Redesigning a nanobody against a GIY-YIG domain-containing protein

The starting design is a nanobody that lies along a strand of a GIY-YIG domain-containing protein and reaches the neighbouring helices with its CDR2 and CDR3 loops. Every structure and binding change here is computed, not measured. Numbering runs sequentially along each chain, without an antibody scheme.

Target: MPFFCYIVECSDGTFYTGWTTDPPRREKQHNAGKGARYTSTRRPVKLVYLEEQPDKISALKRELAIKALKREQKKKLIGK

Starting nanobody: QVQLVESGGGLVQAGGSLRLSCGASGTIFRISTWGWYRQASGKQRELVASIANKYYANYADSVKGRFTISRDNAKNTVYLQMNSLKPEDTAVYYCKAFQLRGSTLDVYWGQGTQVTVSS

The binder's T33, Y37, S50 and K96 make polar contacts with the target strand at L50 and E52. On either side, the binder's Y56 lies against the target's E51 and R62, and its F98 and L105 cover the target's F4. All edits are to the binder, each made on the current lead, which is initially this design.

The first mutant is N53->W/Y56->R/N58->S/T104->L. In CDR2, N53 hydrogen-bonds to the target's L77 backbone, and Y56 and N58 to its Q53; in CDR3, T104 grazes target P24. Is this set tolerated without loss of affinity? No, predicted affinity falls. S58 keeps its bond, but W53 only brushes the target, L104 finds no lasting partner, and R56 sits by the like-charged target R62. Lost hydrogen bonds and repulsion may both contribute.

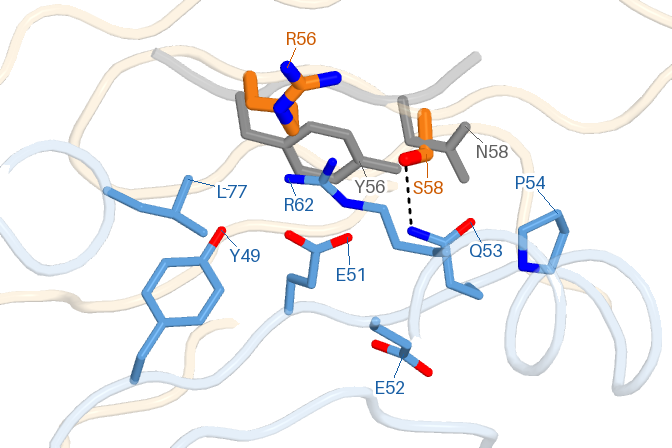
Y56->R and N58->S near target E51, Q53 and R62, with old side chains gray, new ones orange and target residues blue. Each close-up shows one of several predicted models, with close polar atoms joined by dashes; some don't hold up in repeat predictions, and the text doesn't count them.

Y56->L/F98->L/T104->V/L105->H replaces the rings that meet target R62 and F4, the threonine near target P24, and a leucine nestled among target F4, P23, P24 and L50. If built, would it beat the current lead? Probably not; it is predicted to fall far short. No reliable binding arrangement emerges, so the loss cannot be traced to one edit.

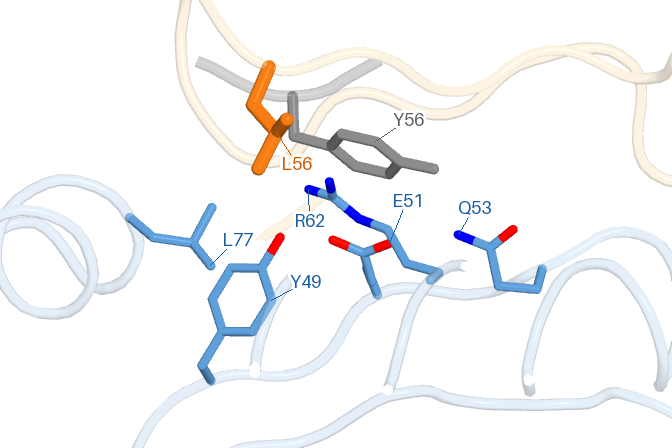
Y56->L near target E51, Q53 and R62.

K96->R/F98->V/L100->Y/L105->V is confined to CDR3, where K96 forms a salt bridge with target E52, L100 touches target L47, and F98 and L105 share target F4. Does it impair binding? Yes, severely in the prediction, which cannot place the binder with confidence. Two short valines may leave the greasy patch poorly covered, though neither is tested alone.

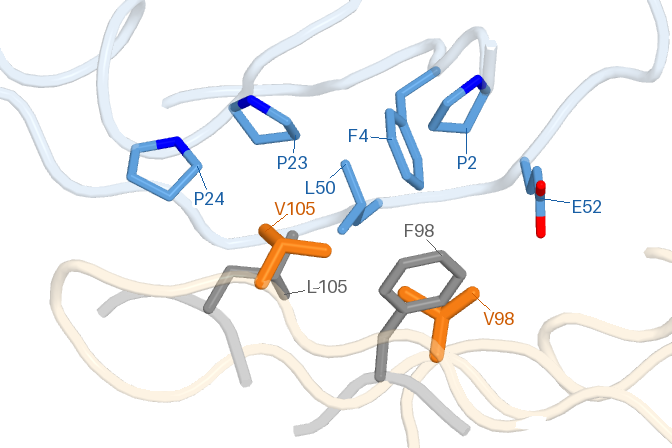
L105->V and F98->V near target F4, P23, P24 and L50.

N53->Y/Y56->E/S103->K/L105->W changes the residues bonded to target L77, Q53 and E27, along with the leucine beside target F4. Does affinity survive? No, it is predicted to drop sharply, and the modelled complex is uncertain. Lysine could in principle pair with E27 and tryptophan might crowd the patch, but neither idea can be checked here.

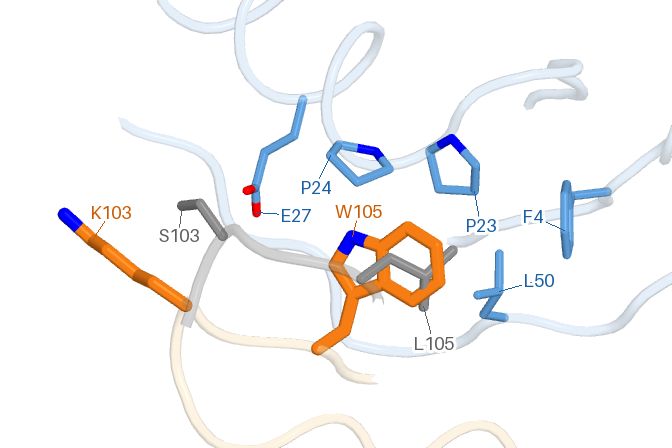
L105->W and S103->K near target F4, P24 and E27.

L105->P changes only the leucine lying against target F4, P23, P24 and L50. Would this mutant outdo the current lead? Probably not; computed binding is far weaker, with no dependable docking. Proline has less reach and restricts the backbone, so either lost hydrophobic contact or a distorted CDR3 could be responsible.

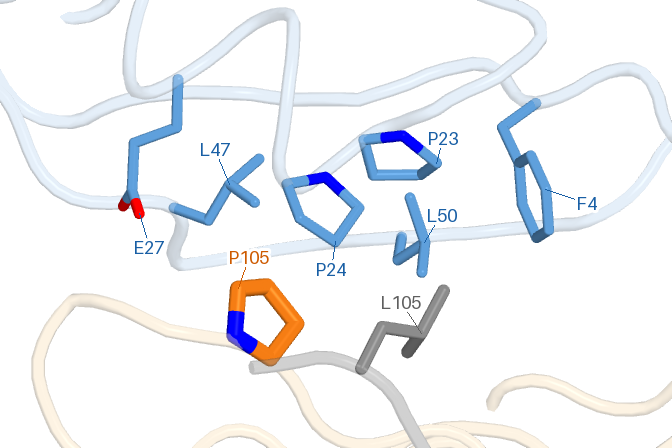
L105->P near target F4, P23, P24 and L50.

Y56->V/N58->K/K96->R/L105->I alters both partners of target Q53, the lysine paired with target E52, and the same leucine. Does it harm binding? Yes, the predicted loss is large, and the binder's position is again unresolved. Every mutant so far that replaces L105 shares this fate, which suggests that the leucine matters, although only the proline isolates the position.

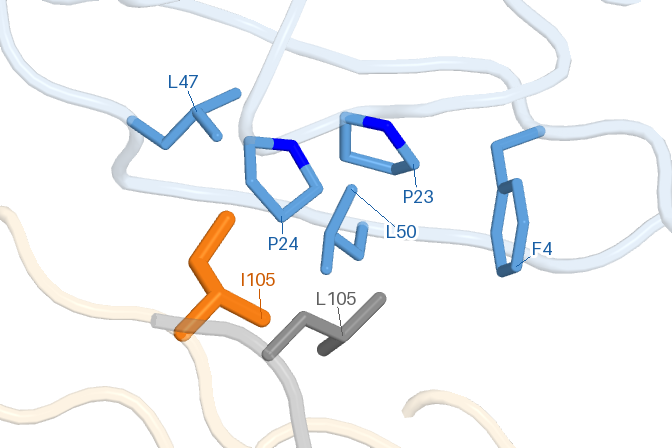
L105->I near target F4, P23, P24 and L50.

G102->D puts an acid at a CDR3 position with no lasting target contact. Is it tolerated? Yes, and predicted affinity even improves, making this the current lead. D102 does not engage the target either, but the binder's I31 now meets target V48 and its framework L47 meets target E52, while L105 leaves target L50. The effect is presumably indirect, perhaps through the loop's shape.

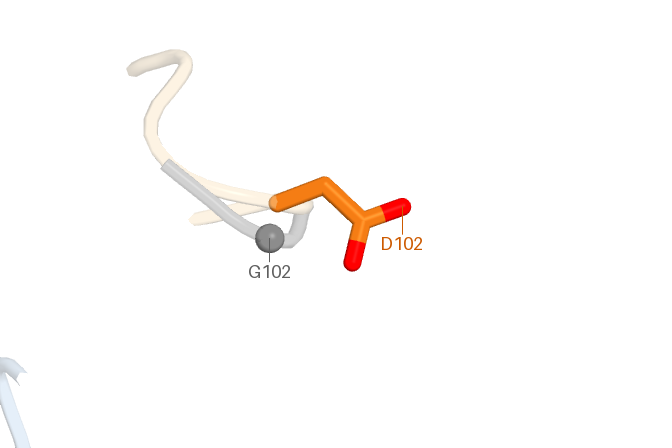
G102->D, with no target residue close enough to be drawn.

N58->A trims a CDR2 residue that, in the current lead, only skims target E52, Q53 and P54. Would it bind better? Most likely, yes, according to the prediction, and it joins G102->D in the current lead. Alanine skims the same residues, while the binder's L47 gains contact with target Q53. Removing an underused polar group may let the surfaces settle together.

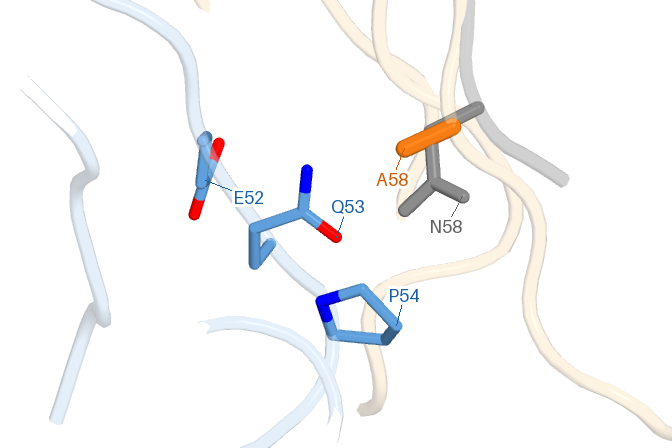
N58->A near target E52, Q53 and P54.

Y56->W enlarges the ring that rests on target E51 and R62 and hydrogen-bonds to target Q53. Does it impair binding? Yes, modelled binding weakens. Tryptophan touches all three but makes no hydrogen bond, so extra surface apparently cannot replace the tyrosine hydroxyl.

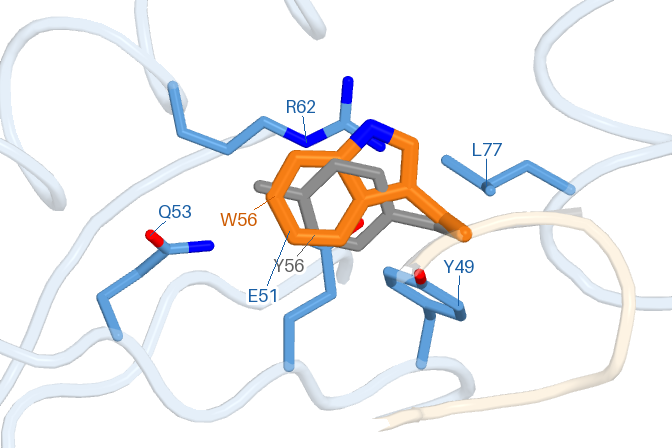
Y56->W near target E51, Q53 and R62.

R30->G removes a CDR1 side chain that, in the current lead, hydrogen-bonds to the target's I78 backbone. Is it tolerated? Yes, predicted affinity is about unchanged, and the current lead stays. Glycine makes no lasting contact, and the binder's L105 slips off target P23. The arginine's bond seems to be worth little.

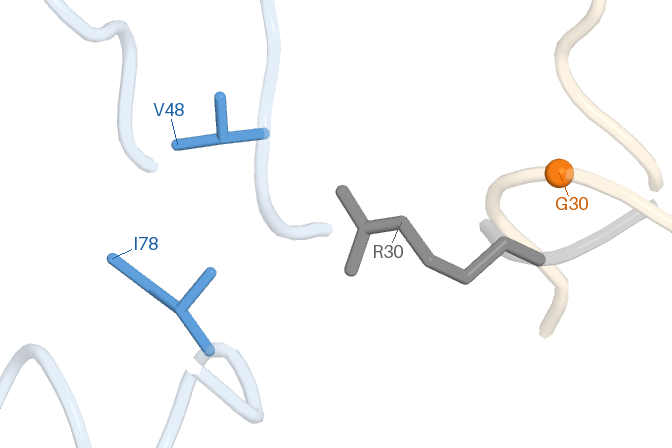
R30->G near target V48 and I78.

A52->R places a long, charged side chain where a CDR2 methyl group fits against target Y49 and E51. Would it beat the current lead? Probably not; it is expected to fall far short. Arginine keeps Y49 and bonds to the target's I78 backbone, but forms no salt bridge with E51. The binder's R30, I31 and F98 each lose a contact, suggesting that the bulk shifts the interface.

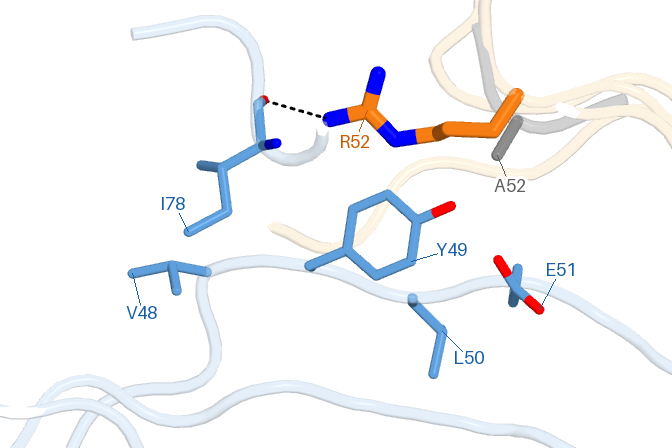
A52->R near target Y49, E51 and I78.

T33->S takes a methyl group from a CDR1 residue now only lightly touching target F4, L50, E51 and E52. Does binding suffer? Yes, in the model it does. Serine grazes only L50, and the binder's I31 loses target V48. The methyl probably helps fill the space over the strand.

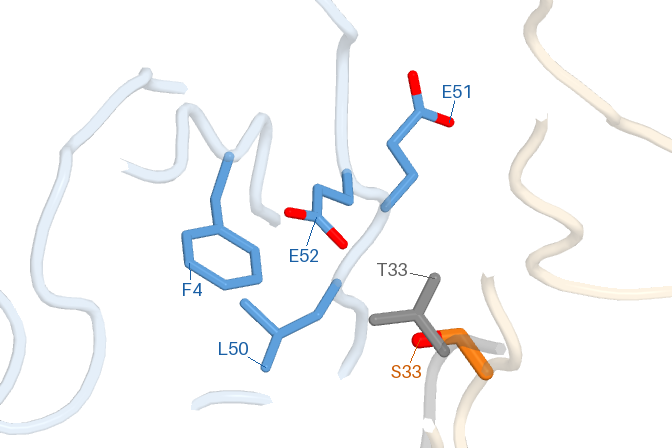
T33->S near target F4, L50, E51 and E52.

Y56->R, now by itself, puts a positive charge in place of the ring spanning target E51, Q53 and R62. Is affinity preserved? No, the predicted loss is large. Arginine forms a salt bridge with E51 but lies close to R62 and gives up the Q53 bond, and the binder's L105 loses target F4. Repulsion and the missing tyrosine contacts seem to outweigh the new pairing.

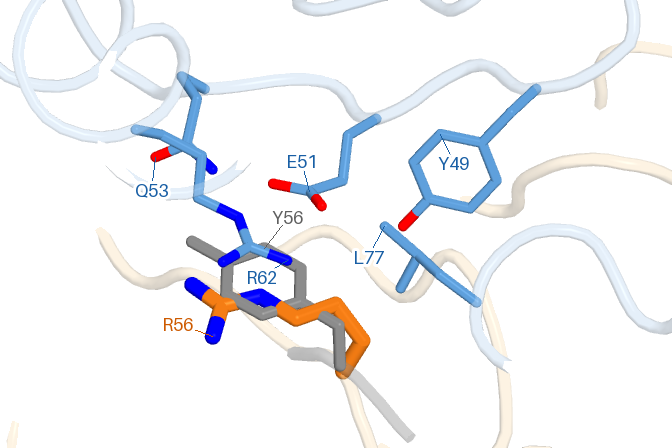
Y56->R near target E51, Q53 and R62.

Y56->F keeps the ring against target E51 and R62 and removes the hydroxyl that bonds to target Q53. Would it surpass the current lead? Probably not; computed binding falls short. The ring retains both neighbours while the Q53 bond disappears, the clearest sign that the hydroxyl contributes.

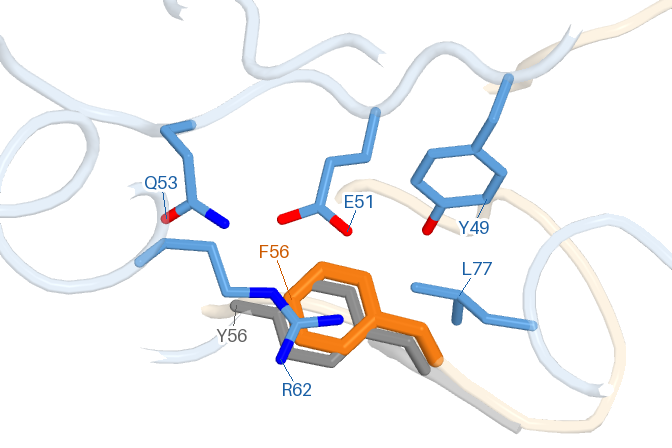
Y56->F near target E51, Q53 and R62.

T33->H brings a ring to the position that skims target F4 and the strand from L50 to E52. Does it impair binding? Yes, greatly, by the prediction. Histidine presses against L50 and E51, but the binder's R30, I31 and A52 lose their contacts with target I78, V48 and E51. Together with serine, this suggests a space sized for threonine.

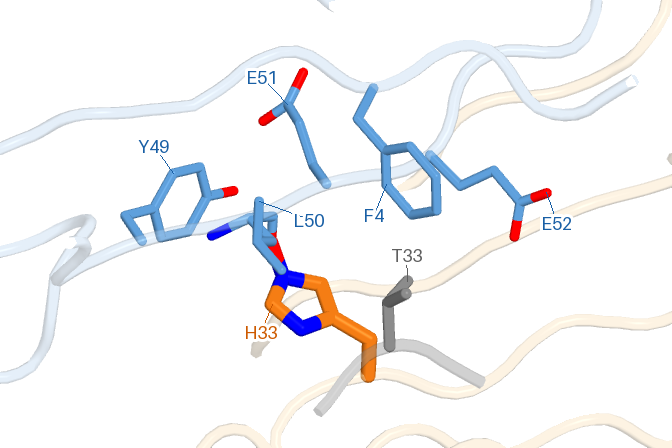
T33->H near target L50, E51 and E52.

Y56->E offers a negative charge in place of the tyrosine at target E51, Q53 and R62. Is it tolerated? No, predicted affinity is lost. Glutamate pairs with R62 and touches target L77, but sits near E51 and misses the Q53 bond. With opposite charges side by side on the target, either charge on the binder seems to meet a repelling neighbour.

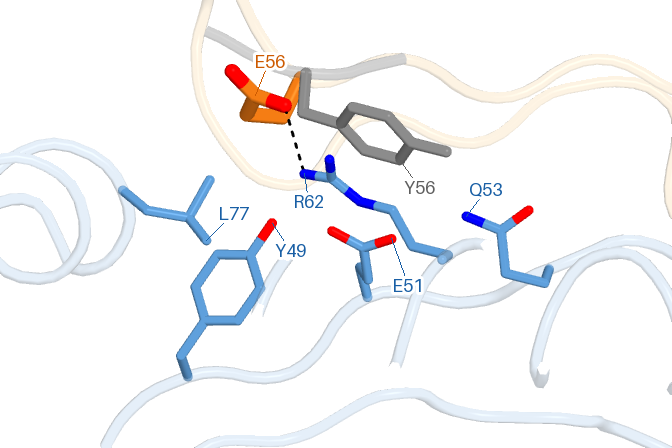
Y56->E near target E51, R62 and L77.

S32->L/W34->M/K54->T/F98->N spans all three loops. S32 grazes target L50, W34 and K54 have no lasting target contact, and F98 lies against target P2, F4 and E52. Would this mutant beat the current lead? Most likely, yes; predicted binding improves, and all four edits are carried forward. L32 rests on target L47 and L50, T54 touches target L77 and bonds to its backbone, and the binder's T33 closes onto the strand. N98 keeps only F4, and M34 stays off the target. The new hydrophobic cover and hydrogen bond plausibly help, but no edit can be credited alone.

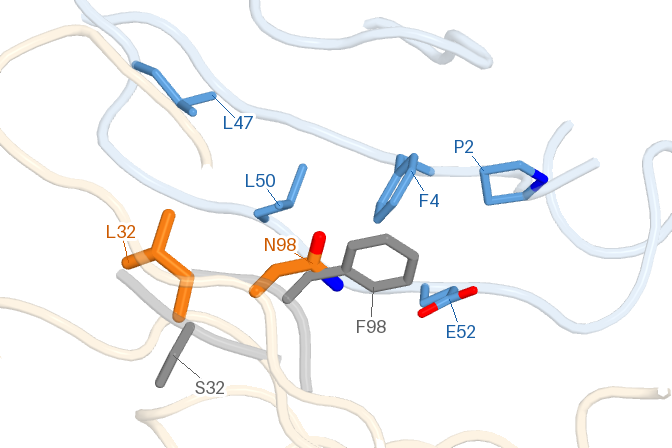
F98->N and S32->L near target F4, L47 and L50.

Y59->K replaces a CDR2 ring that only brushes target P54. Does it impair binding? Yes, modelled binding weakens. Lysine brushes P54 too, so its own contacts do not explain the result. The binder's S50 and T54 lose their bonds to the target backbone while N53 and Y56 gain hydrogen bonds, hinting at a less favorable seating of CDR2.

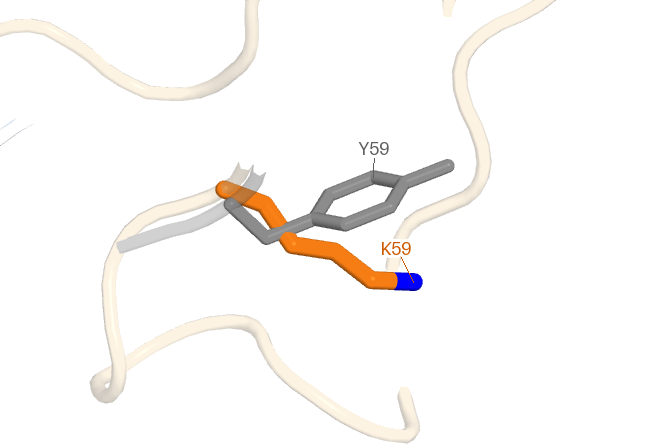
Y59->K, with no target residue close enough to be drawn.

The best design overall is therefore S32->L/W34->M/K54->T/N58->A/F98->N/G102->D. It is predicted to bind far better than the start, with a confidently modelled interface.

Final nanobody: QVQLVESGGGLVQAGGSLRLSCGASGTIFRILTMGWYRQASGKQRELVASIANTYYAAYADSVKGRFTISRDNAKNTVYLQMNSLKPEDTAVYYCKANQLRDSTLDVYWGQGTQVTVSS

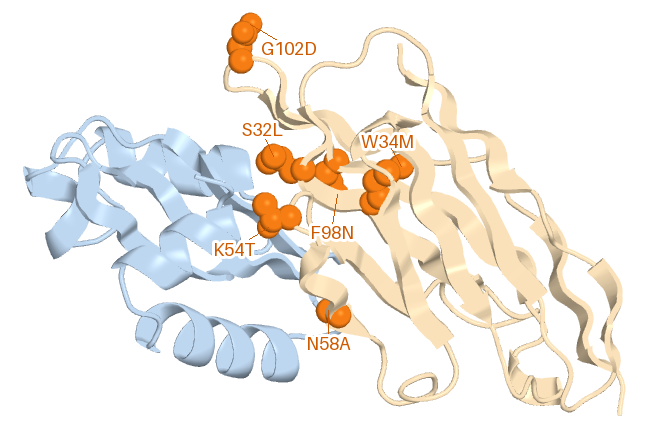
The final complex, with the target pale blue, the binder pale orange and side chains that differ from the start as orange spheres.

The predictions favor a binder that follows the target strand closely, holding target E52 with K96, Y37 and S50. They favor small residues over that strand, threonine at binder position 33 and alanine at 52 and 58. Leucine at 105 suits the nonpolar surface around target P23, P24 and L50. Leucine at 32 by target L47 and L50 and threonine at 54 by target L77 also fit, though they are tested only within a group. Tyrosine at 56 beats every replacement tried beside target E51 and R62, even though its Q53 bond is absent from the final model. Away from direct contact, aspartate at 102 is preferred to glycine, and tyrosine at 59 to lysine. The predictions argue against bulk at binder positions 33 and 52, either charge at 56, and proline at 105.